# Mutations in a minibinder against tropinone reductase I

The target was tropinone reductase I from Pentapetalae.

Target sequence: MAQEGNGNSSRCSSHNGDNGNRWSLQGMTALVTGGTKGIGHAVVEELARLGATVYTCSRNEAEINECLKDWKSKGFRVAGSACDVSSKSEREKLMFAVSSVFHGKLNILVSLTRP

Starting binder sequence: QEHSAVVAFLNADDDPDEIEIFLELFELLLRLFPGSTRVVIYVRDDDDEDDEERARRVIRVIREFFQ

In silico complex, binder last:
């Protein structure tokens, strides 16, 4: 219908976010491994900007803590922990933490083993 | 209605260790988050894109999947 076109009809309520895609990932949960540098950092920010709640990790505890502070100041919903994903036991602990924080719901996994 | 998108980035040439880590994360995802439809998205690391362009491309694919 013409209503899918965008911004017609003076009413913004029916296609706020629908046509602009600003919140196209609202309510989605995501895990991004290696999110403190490079493409991982960019992916975390894009997901959060689009309304997703993100969990991420880095081998470097100081880096993850600094990123988490920065993301919080930007209003992004990002949690995270230190994790060496090359370690089987650390991968398992990570996934259990993600399940706990997201209450058993994970929509998006971005696996970046070398940030 | 509950769908999962799975995206793997390989930033090095076909490193077997990175593939193994991805496969084990995927197995954990299936075990801990059952009942979701999953799609695997593989992003090649031989593109000339910078990190932001590559991230936007990946995010576009994810958004289209959930459309």
């Amino acid at each position: 219908m013409a209503q899918e076109g965008n911004g017609n009809s003076s009413r913004c309520s029916s296609h706020n976010g629908d046509n602009g895609n600003r919140w196209s990932l609202q309510g989605m949960t995501a895990l991004v491994t290696g999110g403190t540098k490079g493409i991982g950092h960019a992916v975390v920010e894009e997901l959060a900007r689009l309304g997703a709640t993100v969990y991420t990790c880095s081998r470097n505890e100081a880096e993850i803590n600094e990123c988490l502070k920065d993301w919080k100041s930007k209003g992004f919903r990002v949690a995270g922990s230190a994790c060496d994903v090359s370690s089987k036991s650390e991968r398992e602990k990570l996934m259990f933490a993600v399940s706990s924080v997201f209450h058993g719901k994970l929509n998006i996994l971005v696996s970046l083993t070398r940030p | 209605q509950e769908h999962s998108a799975v995206v793997a980035f390989l930033n090095a040439d076909d490193d077997p260790d990175e593939i193994e880590i991805f496969l084990e994360l995927f197995e954990l995802l299936l075990r801990l988050f059952p009942g979701s439809t999953r799609v695997v998205i593989y992003v090649r690391d031989d593109d000339d894109e910078d990190d932001e362009e590559r991230a936007r491309r990946v995010i576009r694919v994810i958004r289209e999947f959930f459309q």

All structures and binding outcomes described here are computational predictions, not measurements.

## The two helices and the loop after strand 2

The first variant changed binder leucine 32 to isoleucine in helix 1, where the leucine lay against target Met95 and Phe96. The predicted grip on the target neither tightened nor loosened, and the starting design remained the baseline. Isoleucine reached the same two residues, suggesting that this hydrophobic patch accepts either shape.

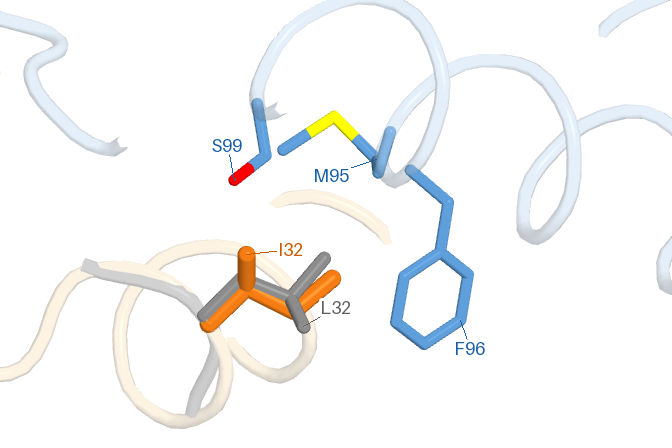
Leucine 32 to isoleucine beside target Met95, Phe96 and Ser99, with the old side chain in gray, the new one in orange and the target residues in blue. Each close-up shows one of several predicted models, with close polar atoms joined by dashes; only those that persist from model to model count as bonds in the text.

In helix 2, binder isoleucine 62, which rested on target Ile108, was changed to aspartate. Predicted affinity fell sharply relative to the baseline. The variant could not be placed on the target with confidence, so its contacts are unknown. A charge probably suited this nonpolar site poorly.

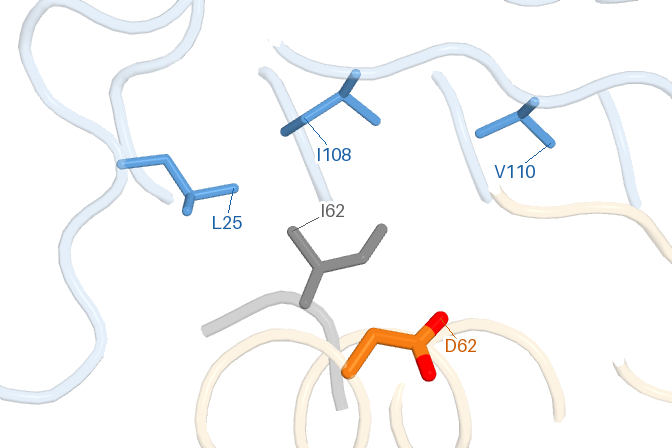
Isoleucine 62 to aspartate, with target Leu25, Ile108 and Val110.

The mutation of aspartate 46 to glutamate lengthened a binder loop residue that had no consistent contact with the target. The computed result was an improvement in binding, and this variant became the baseline. Glutamate made no lasting contact either, but the binder settled into a different pose, in which its Ser36 met target Lys105 and hydrogen-bonded with Leu106 and Asn107. The benefit appeared indirect, and the contacts do not show how one extra methylene produced it.

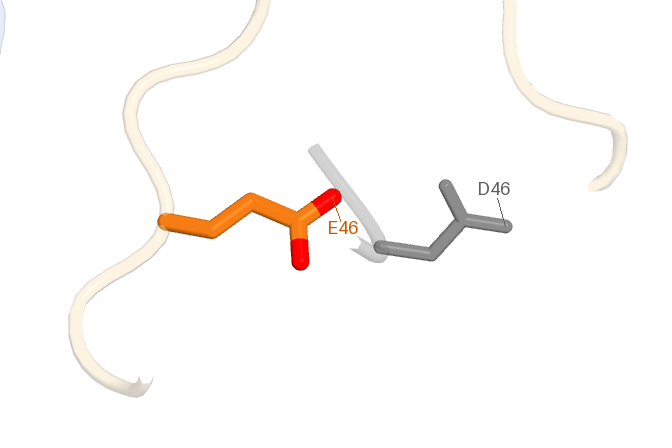
Aspartate 46 to glutamate, with the old binder superposed on the new pose and no target residue near enough to draw.

The adjacent binder residue, aspartate 45, was also changed to glutamate. In the baseline it touched target Ile39 and shared a backbone hydrogen bond with Thr113. The modelled grip loosened greatly. Glutamate held neither contact, the pose moved again, and the interactions of binder Ser36 disappeared. Since the charge was unchanged, the shorter side chain was probably what allowed this loop to sit against the target.

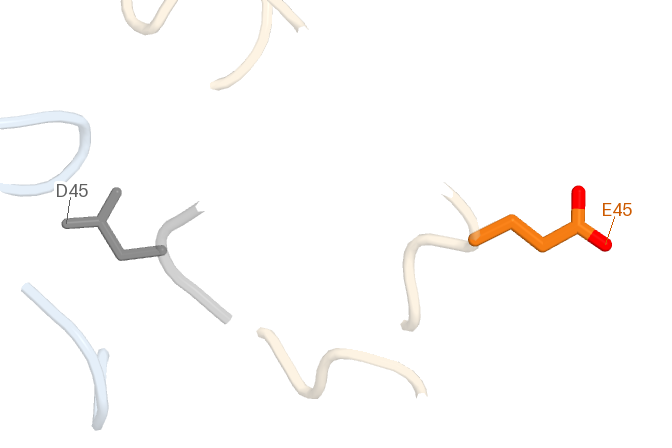
Aspartate 45 to glutamate, with the old binder overlaid on the new pose and no target residue within drawing range.

Binder valine 58, a helix 2 residue in contact with target Val43, was changed to isoleucine. Predicted affinity was much diminished. Despite being larger, isoleucine only grazed target Ile39 and Val43, and binder Ser36 lost its contacts. The added carbon may have disturbed the seating of the helix.

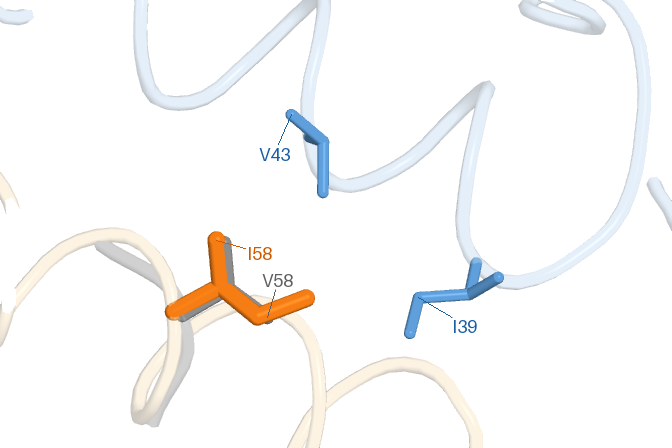
Valine 58 to isoleucine, with target Ile39 and Val43.

## Helix 1, the loop beyond it and the start of helix 2

The next mutation was leucine 28 to phenylalanine, where the binder's helix 1 lay across target Arg91, Glu92 and Met95. A large loss of binding was predicted. The ring kept Glu92 and Met95 but no longer reached Arg91, which met binder Ile21 instead, and the binder's Ser36 contacts were again lost. A rigid ring probably followed this helical surface less well than leucine did.

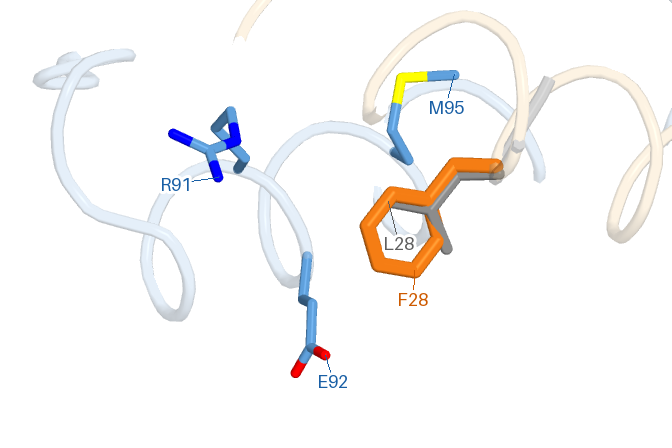
Leucine 28 to phenylalanine, with target Arg91, Glu92 and Met95.

Just past helix 1, binder phenylalanine 33 was changed to isoleucine. Its ring had touched target Val98, Ser99, Gly104, Lys105 and Leu106. The computed grip weakened markedly. Isoleucine fell short of Val98, and nearby binder Leu32 lost target Phe96, while binder Leu29 exchanged target Leu109 for Met95. The pocket seemed to require a particular size and shape as well as hydrophobicity.

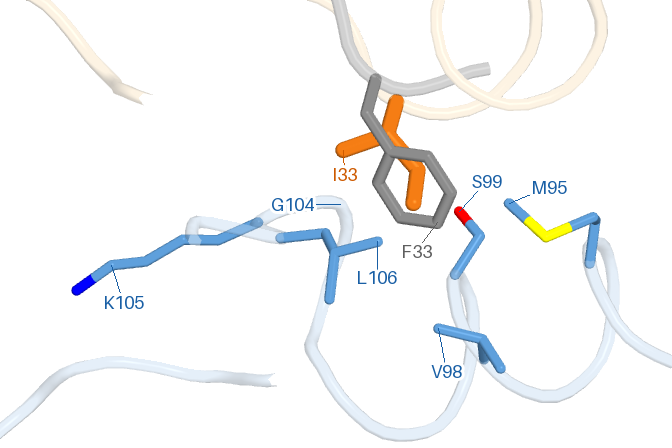
Phenylalanine 33 to isoleucine, with target Met95, Val98, Ser99 and Gly104 to Leu106.

In helix 2, binder aspartate 51 sat against target Gly38 and Ile39, and was changed to valine. Predicted affinity improved, and the mutation joined Glu46 in the baseline. Valine touched the same two residues, but a nonpolar side chain probably suited them better than a carboxylate, which is costly to remove from water. The surrounding packing also adjusted: binder Val58 gained target Val110, binder Asp45 traded its packing on target Ile39 for Leu112, and binder Ala55 lost target Val43.

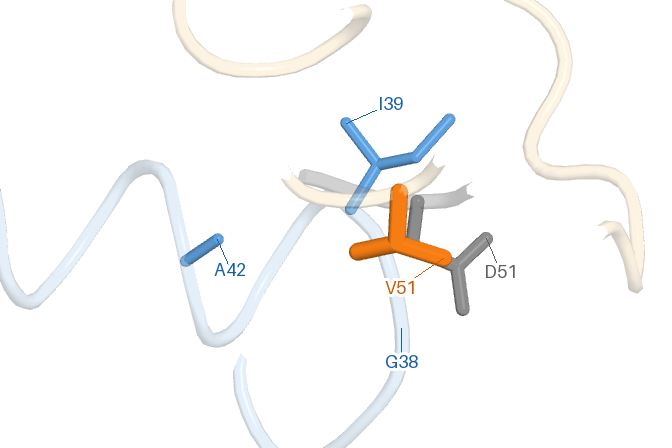
Aspartate 51 to valine, with target Gly38, Ile39 and Ala42.

## Strand 2 and the flanking contacts

Binder arginine 44, which lay on target Pro115 at the end of strand 2, was changed to alanine. The expected result was a substantial loss of binding. Alanine had no stable contact, and the pose shifted. In the baseline, binder Val39 in strand 2 had paired its backbone with target Asn107 and Leu109. Those bonds were lost, and Ser4, Ala5 and Val6 of the binder's strand 1 engaged this stretch instead. Arginine may therefore help determine which strand faces the target.

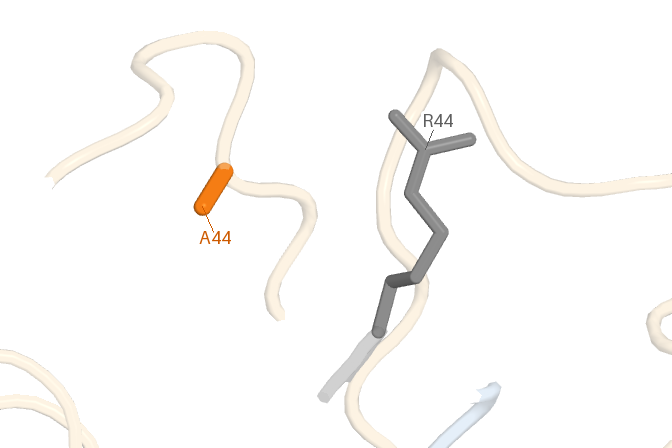
Arginine 44 to alanine, with the old binder superposed on the new pose and no target residue close enough to show.

Binder serine 36, a loop residue that by this stage only brushed target Gly104, Lys105 and Leu106, was changed to glutamine. The predicted grip loosened. Glutamine lay against Lys105 and its backbone bonded to target Asn107, whereas the distant binder Asp45 lost target Leu112. The local contacts do not account for the decline.

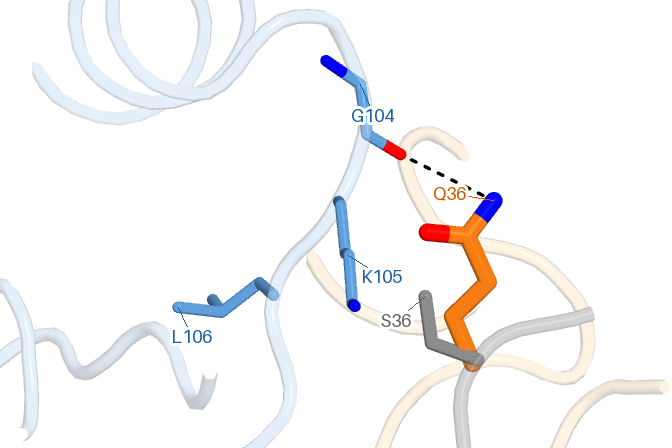
Serine 36 to glutamine, with target Gly104, Lys105 and Leu106.

Binder isoleucine 62, now in contact with both target Leu25 and Ile108, was changed to tryptophan. Computed affinity dropped far below the baseline. Tryptophan kept both partners, but binder Val58 lost target Val110 and binder Phe66 lost Ile108. The bulky ring probably pushed these helix neighbours off the surface. Together with the aspartate variant, this suggested a need for a nonpolar side chain of moderate size.

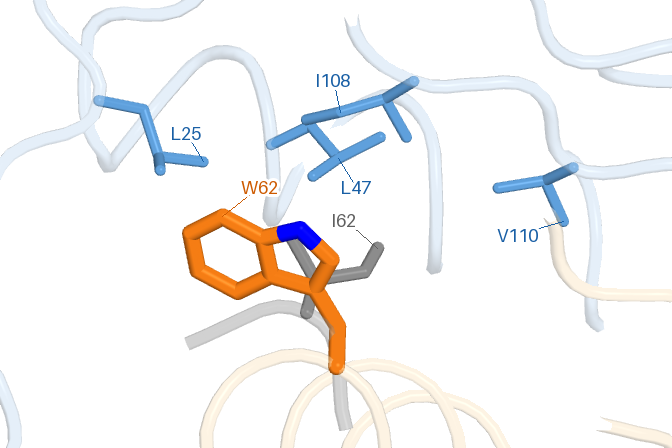
Isoleucine 62 to tryptophan, with target Leu25, Leu47, Ile108 and Val110.

The mutation of leucine 32 to alanine shortened the binder side chain that covered target Met95 and Phe96. A loss of binding was predicted. Alanine kept neither contact, and no other contact changed. Because isoleucine had been tolerated, the likely requirement was enough hydrophobic bulk to reach the patch.

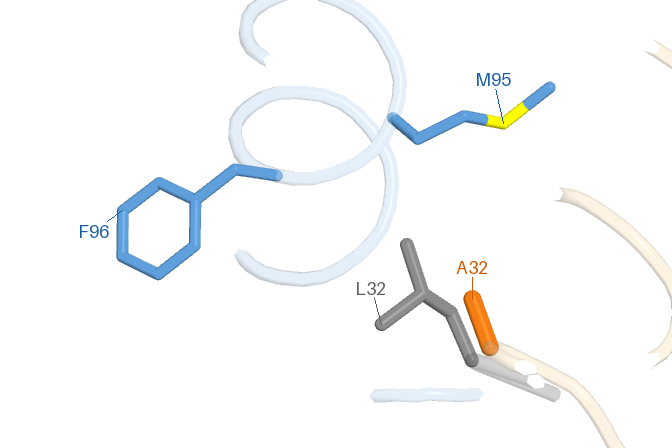
Leucine 32 to alanine, with target Met95 and Phe96.

Binder phenylalanine 33, lodged between target Val98 and Ser99 and the Gly104 to Leu106 loop, was next changed to aspartate. The modelled grip slackened severely. Aspartate made only glancing contact with Gly104 and Lys105, and farther away, binder Asp45 and Ile62 lost target Leu112 and Leu25, respectively. The neighbouring lysine apparently could not compensate for a largely vacated pocket.

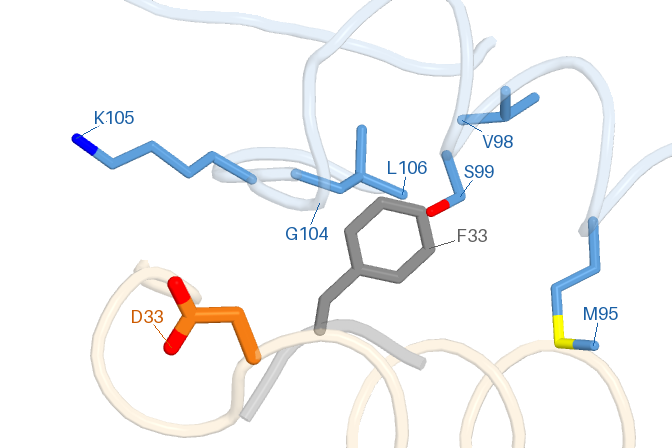
Phenylalanine 33 to aspartate, with target Met95, Val98, Ser99 and Gly104 to Leu106.

The mutation of arginine 44 to aspartate reversed the binder's charge at its contact with target Pro115. Predicted affinity was greatly reduced. Aspartate found no lasting partner, the bonds of binder Val39 broke as the pose shifted, and binder Val7 in strand 1 paired with target Leu109. Neutral alanine had behaved similarly, so the loss of arginine was a likelier cause than the added negative charge, although its length and its charge were not tested separately.

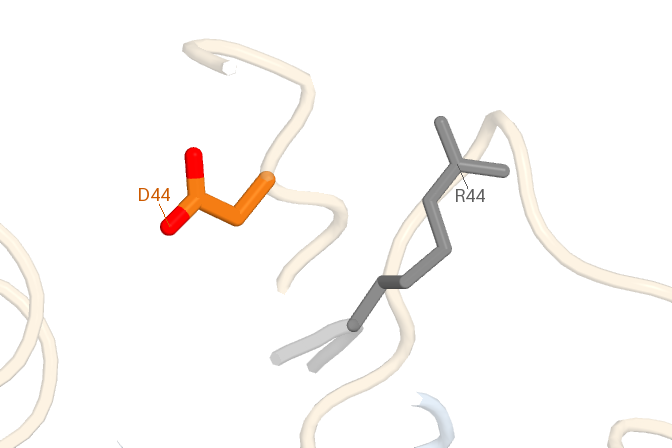
Arginine 44 to aspartate, with the old binder overlaid on the new pose and no target residue near enough to appear.

Within strand 2, binder valine 39 was changed to asparagine. Valine had touched target Ile108 while its backbone bonded to Asn107 and Leu109. The computed result was a large loss of binding. Asparagine kept no regular contact, and binder Ile41 lost its backbone bonds to target Leu109 and Ser111. In the altered pose, binder Val6 took over the pairing with Asn107 and Leu109. Asparagine is polar and favors strands less than valine does, and either property could have undermined the pairing.

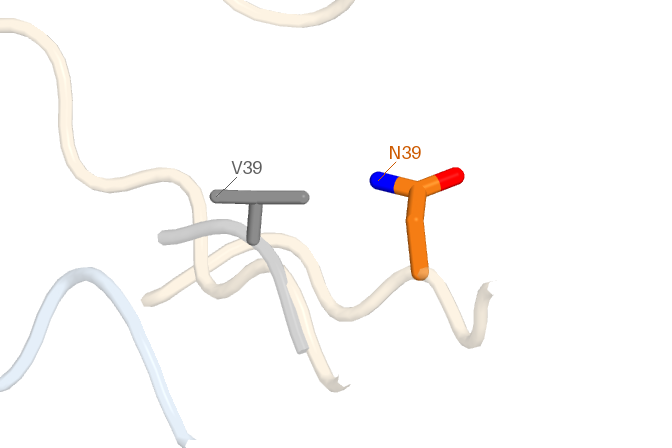
Valine 39 to asparagine, with the old binder superposed on the new pose and no target residue within drawing range.

## The helical faces, the Phe33 pocket and the strand side chains

Binder alanine 55, which faced target Ala42 from helix 2, was changed to aspartate. The predicted grip became far looser. Aspartate still touched Ala42, while binder Asp45 lost target Leu112. The mutation probably placed an unpaired charge in a close, nonpolar contact, consistent with the benefit of removing one a turn earlier at position 51.

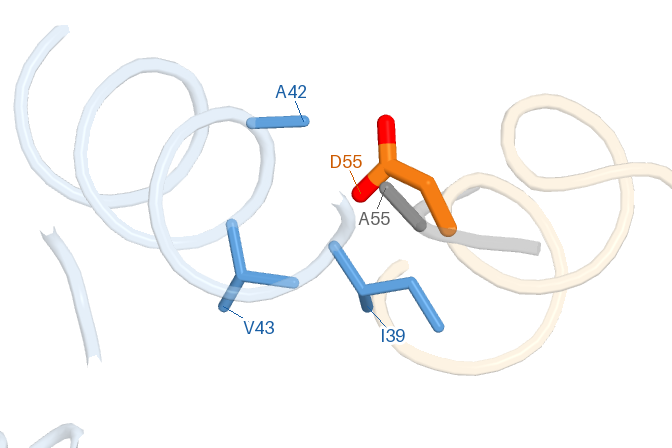
Alanine 55 to aspartate, with target Ile39, Ala42 and Val43.

The mutation of phenylalanine 33 to tryptophan enlarged the binder ring that touched target Val98, Ser99 and Gly104 to Leu106. Modelled affinity declined steeply. Tryptophan retained all of these partners, added target Met95 and hydrogen-bonded to the backbone of Gly104, so the contacts alone do not explain the result. With smaller, charged and larger replacements all disfavored, the pocket may be closely matched to phenylalanine.

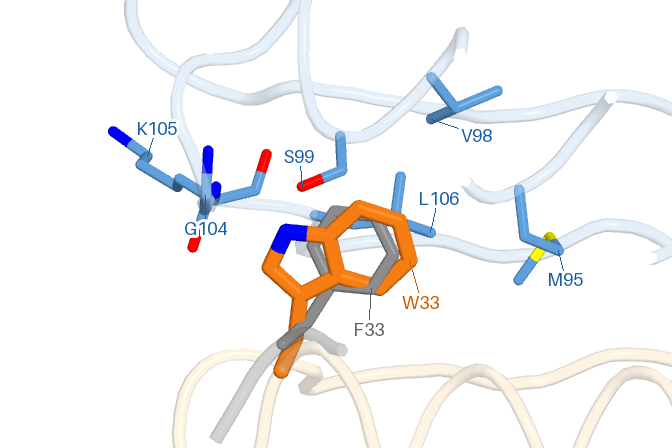
Phenylalanine 33 to tryptophan, with target Met95, Val98, Ser99 and Gly104 to Leu106.

At the end of helix 2, binder phenylalanine 66 touched target Leu25, Met28, Asn107 and Ile108, and was changed to histidine. A major loss of binding was predicted. Histidine reached only Leu25 and Met28, and a new salt bridge between binder Glu24 and target Lys88 did not make up the difference. The smaller, more polar ring probably covered this mostly hydrophobic site poorly.

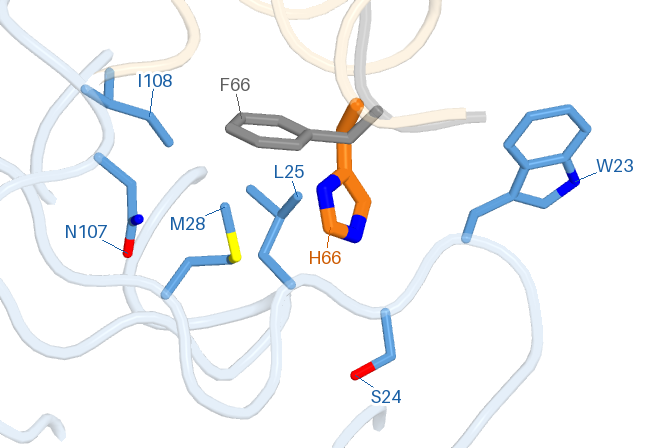
Phenylalanine 66 to histidine, with target Trp23, Ser24, Leu25, Met28, Asn107 and Ile108.

Binder valine 40, whose side chain lay on target Leu109 from strand 2, was changed to methionine. The computed grip weakened. Methionine still touched Leu109, but binder Asp45 lost target Leu112. A flexible, unbranched side chain may have supported the strand less well than valine.

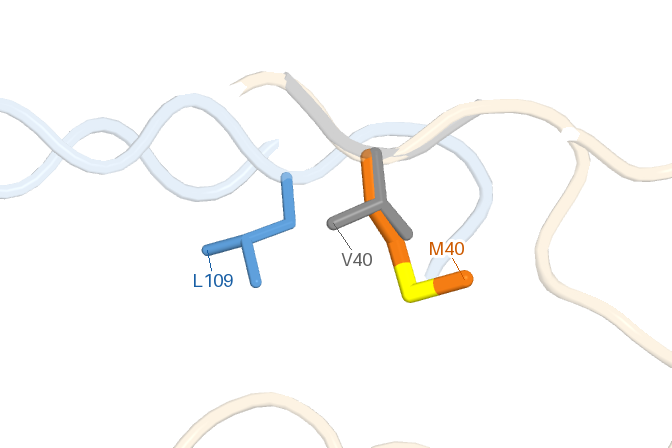
Valine 40 to methionine, with target Leu109.

## The interface as a whole

The best design carried two mutations, aspartate 46 to glutamate and aspartate 51 to valine. It was predicted to bind far better than the starting design, with a confidently modelled interface.

Final binder sequence: QEHSAVVAFLNADDDPDEIEIFLELFELLLRLFPGSTRVVIYVRDEDDEDVEERARRVIRVIREFFQ

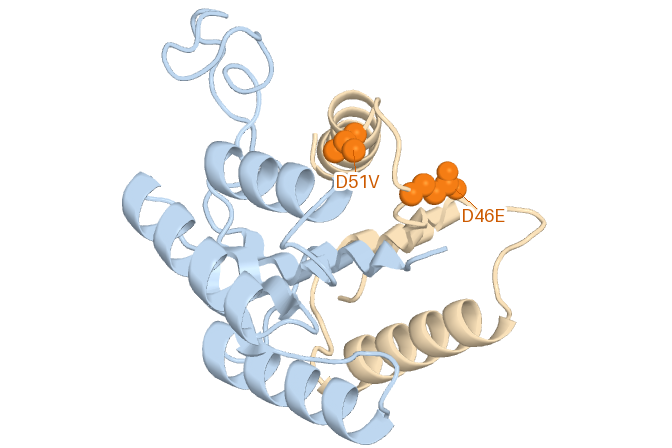
The final complex, with the target in pale blue, the binder in pale orange and the side chains that differ from the start as orange spheres.

The predictions favored a binder that pairs a strand with target Asn107 to Thr113 and flanks it with two helices. Strand 1 made this pairing in the starting design, whereas strand 2 made it in the best, through the backbones of binder Val39, Ile41 and Val43. Valine was preferred at binder positions 39 and 40, followed by arginine at 44 against target Pro115. The short Asp45 bonded to target Ile39 and Thr113 and formed a salt bridge with Arg114. Glutamate at binder position 46 and serine at 36 were also preferred, for reasons the contacts left unclear.

On the helix 1 side, the predictions favored leucine at binder position 28, leucine or isoleucine at 32 over target Met95 and Phe96, and phenylalanine at 33 in the pocket beside target Val98 and Leu106. Along the binder's helix 2, they favored small nonpolar residues (Val51, Ala55 and Val58) against target Gly38 to Val43, then Ile62 and Phe66 against target Leu25 and Ile108.

The changes to avoid, on these predictions, were charged or polar groups at the nonpolar contacts, shortened side chains at binder positions 32, 33 and 44, and added bulk at 28, 33, 45, 58 and 62, even where the larger residue touched more of the target.